The target was Sensors of blue-light using FAD, from Flavobacteriaceae, possibly a single domain of that protein.

Target sequence: MYTLTHESTATNTVKGAEMEELLEKARSNNQNDDITGYLIYYKDRFVQLLEGDKRKNEALYVKIKKDELHKNVTLFSEDEISKRTFPN

Starting minibinder sequence: SLMTIIIIEDDDDDNRLRVTVTILWNDDDGDPDVIILELEVPPDDDDRVVDYTMRKRRRKAKSPRARRVARQVLSELPHILDILLKLLQ

Backbone model:
């Protein structure tokens, strides 16, 4: 079990159409059965925490870094955990 | 899998926060489910705002499982916000 936390800056303030795009991308990424997470948006910045299989978690992070909804993606932490912190 | 999206907006007039919690999950056995909760958090930690917002959005949580998940997320929310908002400082 693996946890990964990253931070980024929104390309545009999230409202209206940007909100719908954010939710659509989140739904698409949620099709990964082994990943649970939180995404926080505040003052044009995102913080995301992902828990799940290491390989799937790393693959999702690569995909997220390419997403044009945000920029300046910075990895804050990654760690191996023995128990899931958030429910799946 | 379970993904919770939390959008936080400051109210420029006072210390109130508007928090929109969107809970997405897709299990192997069923359809994806979406719950949208809108909360307004006053400075004095008044629960009345939470009850009002929950009534406006109860139609989105159609199943008993969805309601249990929403309660779990809301119970964890202060802890999650404390951790993640510190990273945004």
């Amino acid at each position: 079990m693996y946890t990964l936390t990253h931070e980024s800056t929104a390309t545009n303030t999230v409202k209206g159409a940007e909100m719908e795009e954010l939710l659509e991308k989140a739904r698409s990424n949620n099709q990964n059965d082994d990943i649970t997470g939180y995404l926080i948006y505040y003052k044009d910045r995102f913080v995301q925490l992902l828990e799940g299989d290491k390989r799937k978690n790393e693959a999702l992070y690569v995909k997220i870094k390419k997403d044009e909804l945000h920029k300046n993606v910075t990895l804050f932490s990654e760690d191996e955990i023995s128990k899931r912190t958030f429910p799946n | 899998s379970l993904m919770t999206i939390i959008i936080i907006e400051d109210d420029d007039d006072d210390n109130r926060l508007r928090v929109t919690v969107t809970i997405l999950w897709n299990d192997d056995d069923g359809d994806p489910d979406v719950i949208i909760l809108e909360l307004e958090v006053p400075p004095d930690d008044d629960d009345r705002v939470v009850d009002y917002t929950m009534r406006k959005r109860r139609r989105k949580a159609k199943s008993p499982r969805a309601r249990r998940v929403a309660r779990q997320v809301l119970s964890e929310l202060p802890h999650i916000l404390d951790i993640l908002l510190k990273l945004l400082q």

All structures and binding effects here are model predictions, and experiments might show something different.

## Variant 1

Phenylalanine in place of the binder's Leu2, valine in place of Ile7 and alanine in place of Asn26 were predicted to be tolerated. Phe2 exchanged contact with target Pro87 for Tyr38, while the shorter Val7 still reached target Met19 but lost Tyr41. The starting design remained the baseline.

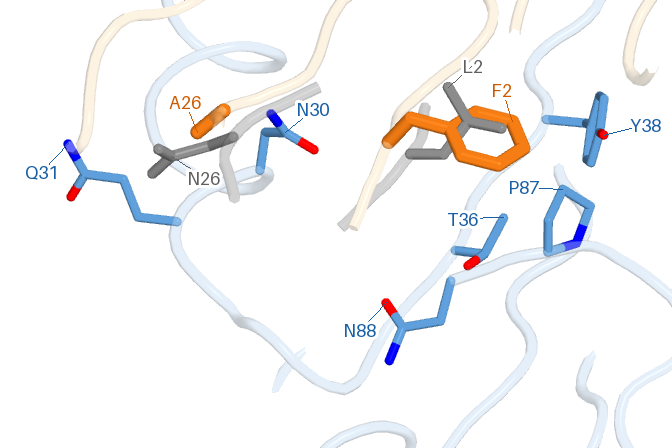
Phe2 and Ala26 near target Asn30, Thr36 and Tyr38, with old side chains gray, new ones orange and target residues blue. Throughout, dashed lines are the polar contacts of just the one model drawn; the description keeps to bonds found in a majority of the models.

## Variant 2

The calculation was indifferent to lysine in place of Thr4, phenylalanine in place of Ile5, leucine in place of Glu76 and glutamate in place of Leu88. Lys4 preserved the backbone hydrogen bonds to target Gly37 and Leu39, and Phe5 added packing against target Leu22 and Leu23. Glu88 gave up its hold on target Arg45 and Val47, so gains and losses may have cancelled. None was retained.

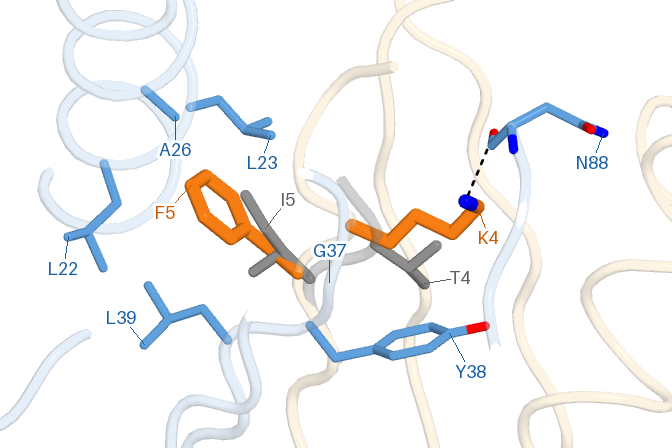
Lys4 and Phe5 beside target Leu22, Leu23, Tyr38 and Leu39.

## Variant 3

With methionine in place of Leu2, valine in place of Ile5 and isoleucine in place of Leu87, the design was predicted to bind more tightly. Met2 added backbone hydrogen bonds to target Asn30 and Ile35, and Val5 shifted from target Ala26 and Leu39 to Leu23. On the binder's helix, Ile87 kept target Val47 and Phe76 and also reached Glu7. Their separate contributions were unknown, and all entered the baseline.

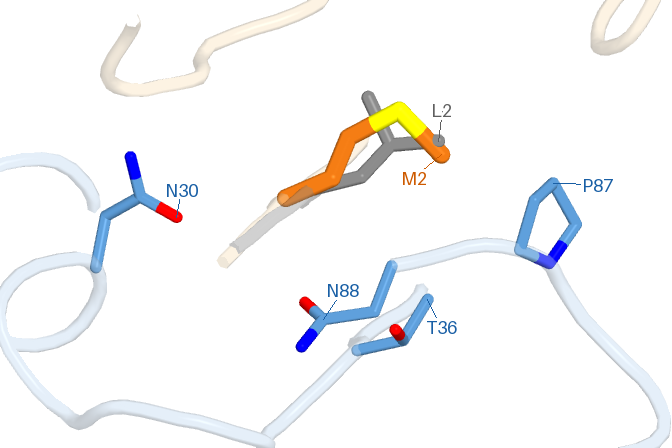
Methionine in place of Leu2, near target Asn30, Thr36 and Pro87.

## Variant 4

Tyrosine in place of Ile7 and methionine in place of Ile80 left predicted binding about the same. Tyr7 kept target Met19 and Tyr41, packed against Val14 and hydrogen-bonded to its backbone. Met80 extended to target Ile40 and Leu49, but binder Glu76 lost its hydrogen bond to target Tyr38. The baseline stood.

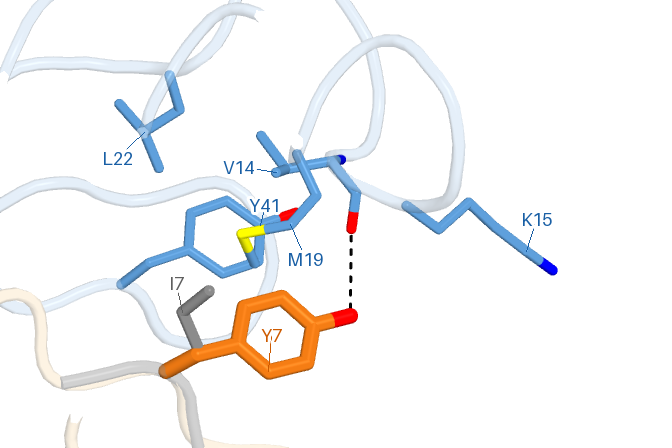
Tyrosine in place of Ile7, among target Val14, Met19 and Tyr41.

## Variant 5

Valine in place of Ile6, histidine in place of Ile8 and glutamine in place of Leu88 were predicted to be severely damaging. The complex could not be modelled reliably, so the new contacts were unknown. The old side chains had covered target Ile40, Tyr42 and Val47, and smaller or more polar ones perhaps left too little nonpolar contact. The variant was discarded.

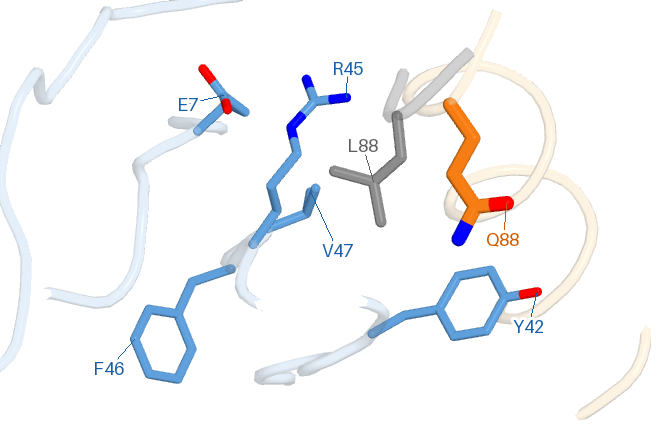
Glutamine in place of Leu88, overlaid on the earlier pose near target Tyr42, Arg45 and Val47.

## Variant 6

The calculation favored isoleucine in place of Thr4, tyrosine in place of Ile7, glutamate in place of Val34 and methionine in place of Ile80, and this became the baseline. Tyr7 and Met80 had been neutral together in variant 4, which pointed to the other replacements, alone or in concert with them. Ile4 seemed the likelier contributor: it kept the strand pairing and added target Phe86 to its contact with Tyr38, whereas Glu34 only grazed target Arg27.

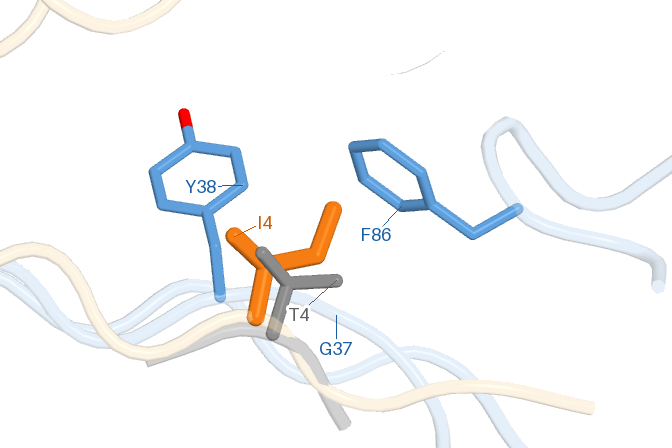
Isoleucine in place of Thr4, beside target Gly37, Tyr38 and Phe86.

## Variant 7

Leucine in place of Met3, valine in place of Leu24, glycine in place of Ile83 and arginine in place of Leu84 made little predicted difference. Leu3 and Val24 both lay against target Ala26 and Asn30. Arg84 still packed against target Ile40 and Val47, as its long aliphatic stem allows, and hydrogen-bonded to Tyr38. The baseline was unchanged.

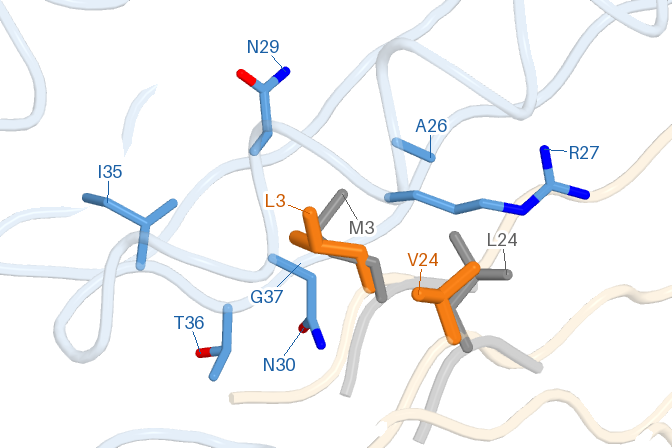
Leu3 and Val24 near target Ala26, Arg27 and Asn30.

## Variant 8

A variant with glutamine in place of Trp25 and lysine in place of Ile87 was predicted to bind more weakly and was dropped. Position 25 lost its backbone hydrogen bond to target Arg27. Lys87 touched target Phe76 but no longer Val47 or Glu7, suggesting that a compact nonpolar side chain fitted better, despite the acid nearby.

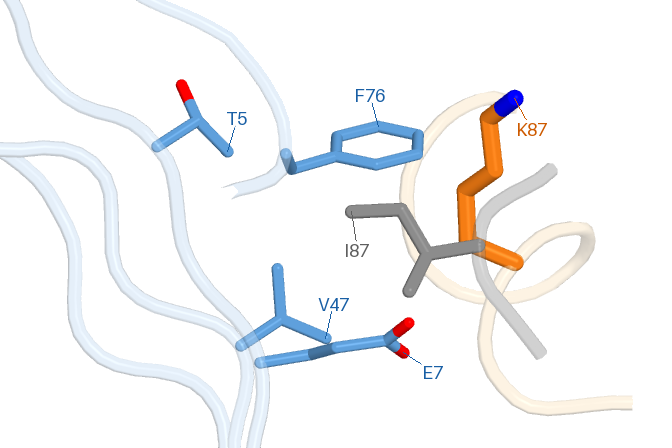
Lysine in place of Ile87, near target Glu7, Val47 and Phe76.

## Variant 9

Phenylalanine in place of both Tyr7 and Ile8, glutamine in place of Arg57 and glutamate in place of Leu88 were disfavored by the calculation. Phe8 kept the old contacts, but Phe7, lacking a hydroxyl, lost the hydrogen bond to target Val14. Glu88 let go of target Arg45, although it had been tolerated among the replacements of variant 2. The cause was therefore uncertain, and the baseline stayed.

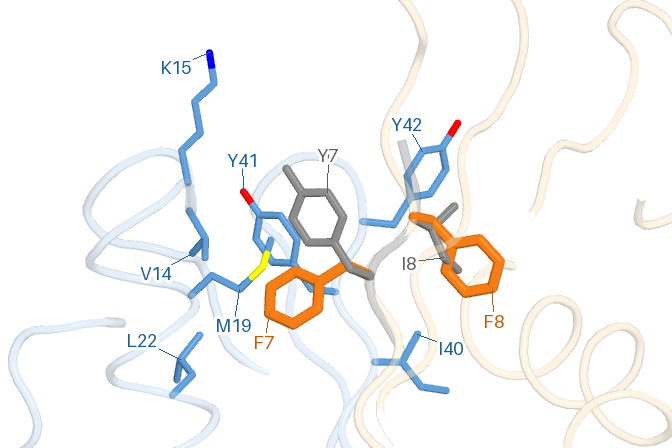
Phe7 and Phe8 beside target Val14, Met19, Tyr41 and Tyr42.

## Variant 10

Leucine in place of Gln72 and glycine in place of Leu84 were predicted to be advantageous, and both were carried forward. Leu72 made a nonpolar contact with target Pro87, and binder Glu76 gained one with target Thr85. Gly84 gave up packing against target Ile40, Tyr42 and Val47. Removing its side chain may have let the helix settle differently, but the contacts did not establish this.

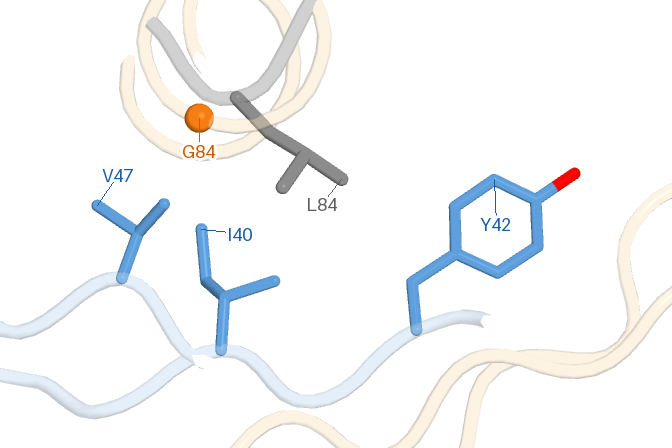
Glycine in place of Leu84, opposite target Ile40, Tyr42 and Val47.

## Variant 11

Glutamine in place of Asp29, methionine in place of Asp47 and valine in place of Arg59 were neutral in the calculation. None of these positions had a lasting contact with the target before or after, and none of the replacements was kept.

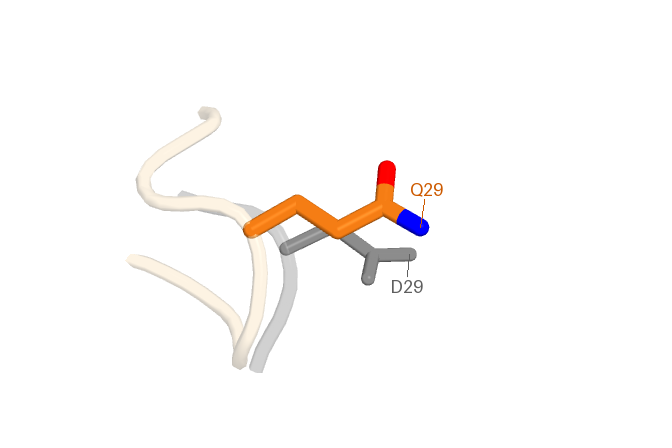
Glutamine in place of Asp29, with no target residue close enough to draw.

## Variant 12

Leucine in place of Ile6, tyrosine in place of Leu24 and alanine in place of Asp33 were predicted to be tolerated. Leu6 preserved the backbone pairing with target Leu39 and Tyr41 and the packing against Ile40. Tyr24 gained a hydrogen bond to target Arg27 as position 33 lost one, possibly an even trade. The baseline remained.

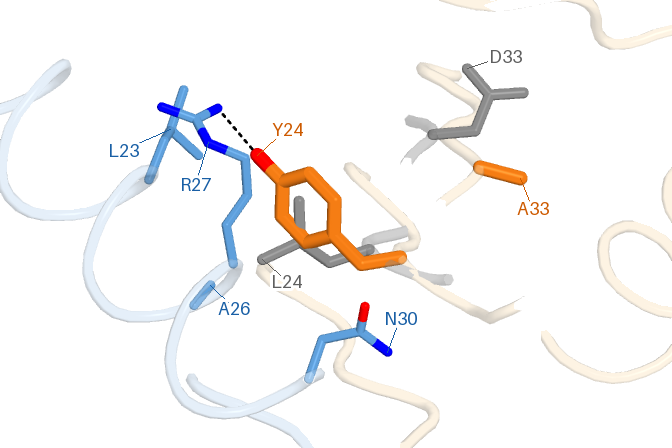
Tyr24 and Ala33 near target Leu23, Arg27 and Asn30.

## Variant 13

Predicted binding hardly changed with threonine in place of Ser63 and phenylalanine in place of Ile83. Position 63 stayed clear of the target. Phe83 reached target Thr5, Tyr38 and Phe76, where isoleucine had only brushed Tyr38, yet the added contact brought no evident benefit. Neither was adopted.

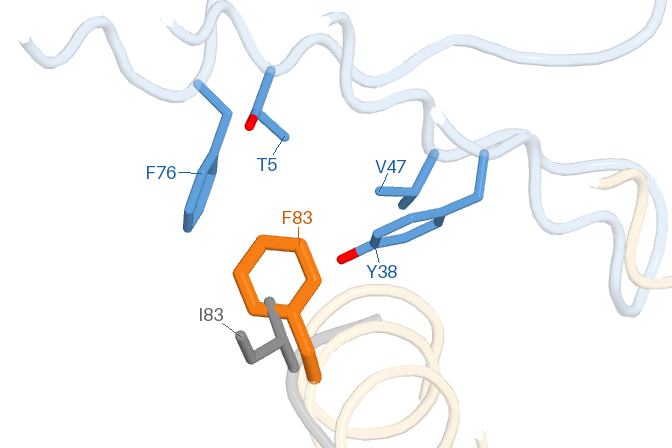
Phenylalanine in place of Ile83, among target Thr5, Tyr38 and Phe76.

## Variant 14

The calculation disfavored leucine in place of Met2, threonine in place of Ile4, methionine in place of Ile6 and tryptophan in place of Leu88. Thr4 kept its backbone bonds but lost target Tyr38 and Phe86, consistent with the reading of variant 6. Trp88 spread onto target Ile40, Tyr42 and Phe46, but its individual effect could not be separated. The variant was set aside.

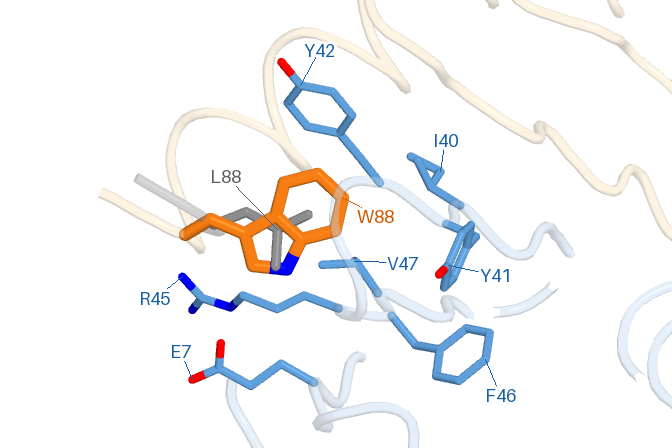
Tryptophan in place of Leu88, against target Ile40, Tyr42, Arg45 and Phe46.

## Variant 15

Isoleucine in place of Tyr7, aspartate in place of Pro32, arginine in place of Ala70 and isoleucine in place of Met80 were predicted to be damaging, and the baseline held. Asp32 formed a salt bridge with target Arg27, and Ile80 added target Ile40. Ile7, however, lost both packing and hydrogen bonding to target Val14, suggesting that tyrosine mattered in this background.

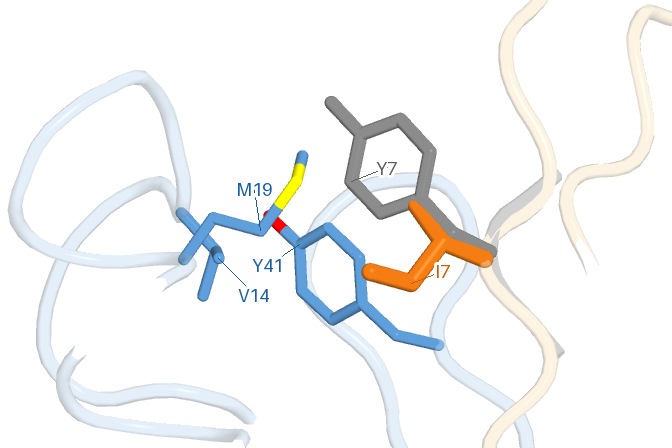
Isoleucine in place of Tyr7, near target Val14, Met19 and Tyr41.

## Variant 16

With phenylalanine in place of Ile4, leucine in place of Glu9, isoleucine in place of Leu24 and methionine in place of Arg57, the design was predicted to bind far more weakly. The binder's first strand appeared to slip by one residue: Val5 took over the backbone bonds to target Gly37 and Leu39, and Leu9 paired with target Tyr41. The bulky Phe4 may have driven this shift. Position 57 also lost a salt bridge to target Glu20. Nothing was retained.

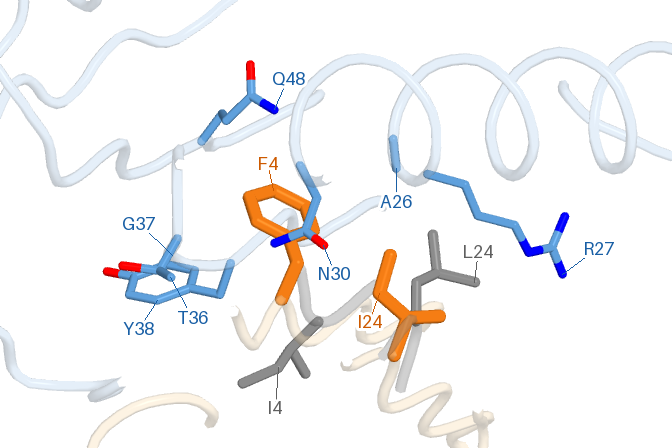
Phe4 and Ile24 near target Ala26, Arg27, Gly37 and Tyr38.

## Variant 17

Lysine in place of Pro42, isoleucine in place of Pro43 and methionine in place of Asp47 were favored by the calculation and joined the baseline. The contacts did not explain this, since only Met47 even grazed the target, at Tyr42. Met47 had also appeared in the neutral variant 11. Replacing the prolines, which lack backbone amide hydrogens, may have steadied the binder's third strand.

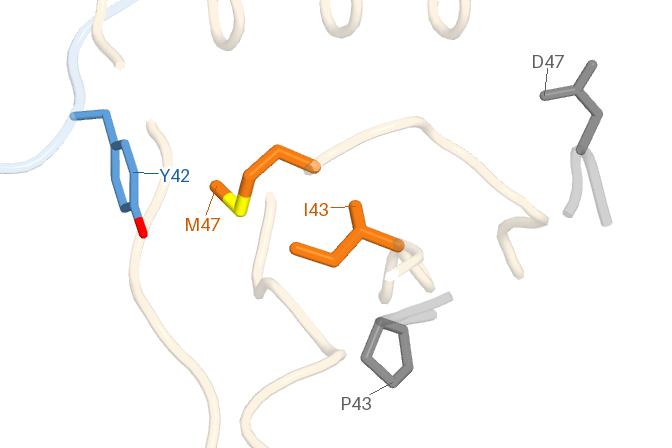
Met47 and Ile43 near target Tyr42, with the old binder overlaid on the new pose.

## Variant 18

Asparagine in place of Ser1 and leucine in place of Glu34 weakened predicted binding. Both positions touched the target only lightly, but binder Met2 lost its backbone pairing with target Gly37, and Met3 left target Asn30 and Gly37. The start of the strand had perhaps frayed. The baseline was kept.

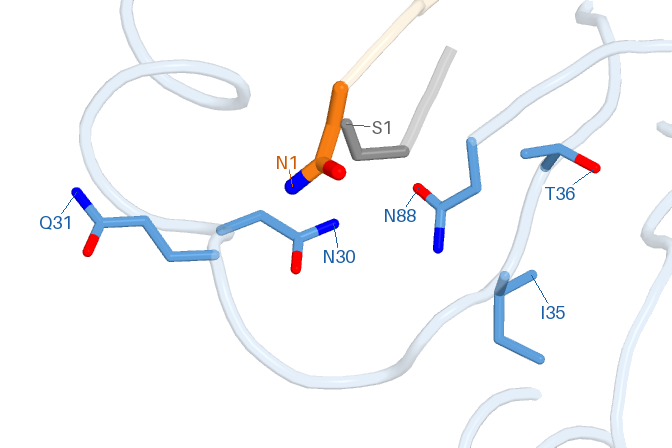
Asparagine in place of Ser1, near target Asn30, Gln31 and Asn88.

## Variant 19

Isoleucine in place of Tyr7, glutamate in place of Asp33, tryptophan in place of Glu76 and phenylalanine in place of Leu88 were strongly disfavored by the calculation. Ile7 again lost target Val14, Glu33 lost the backbone bond to target Arg27, and Trp76 exchanged target Thr85 for Pro87. Phe88 touched more of the target than leucine had, but no longer hydrogen-bonded to Arg45. The variant was discarded.

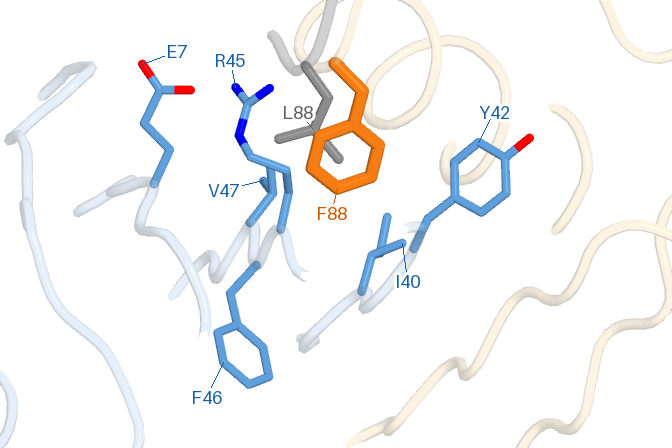
Phenylalanine in place of Leu88, among target Tyr42, Arg45, Phe46 and Val47.

## What the predictions favored

The best design was variant 17, which accumulated the replacements of variants 3, 6, 10 and 17. It had a confidently modelled interface and was predicted to bind far more tightly than the starting design.

Final sequence: SMMIVIYIEDDDDDNRLRVTVTILWNDDDGDPDEIILELEVKIDDDMRVVDYTMRKRRRKAKSPRARRVARLVLSELPHMLDIGLKILQ

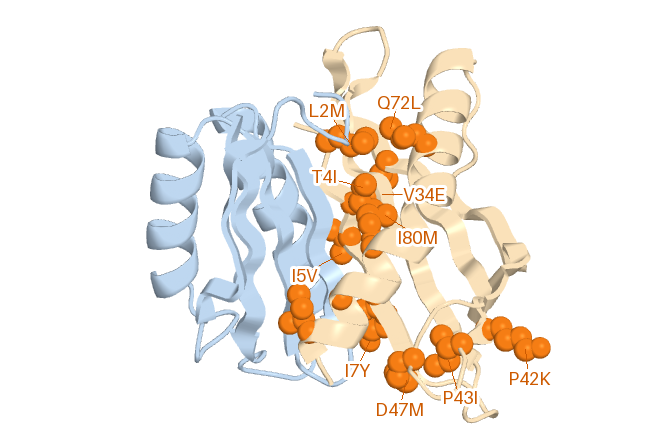
The final complex, with the target pale blue, the binder pale orange and side chains that differ from the start as orange spheres.

The predictions favored a binder strand whose positions 2, 4, 6 and 8 paired through the backbone with target Gly37, Leu39 and Tyr41. Medium-sized nonpolar side chains suited it: isoleucine at 4 against target Tyr38 and Phe86, isoleucine or leucine at 6 against Ile40, and isoleucine at 8 against Ile40 and Tyr42. On the other face, tyrosine at 7 combined packing against target Met19 and Tyr41 with a hydrogen bond to Val14, although it had brought no gain before variant 6.

On the binder's helix, the favored design placed Leu72 against target Pro87, Met80 against Tyr38 and Phe86, Ile87 against Val47 and Phe76, and Leu88 against Tyr42, Arg45 and Val47. Position 84 needed no side chain.

Because replacements came in groups, the cautions remained inferences. The predictions argued against shifting or fraying the paired strand, removing Tyr7 from the later designs, and placing lysine at 87 or aromatic rings at 4 or 88. Additional contacts alone did not reliably improve predicted binding.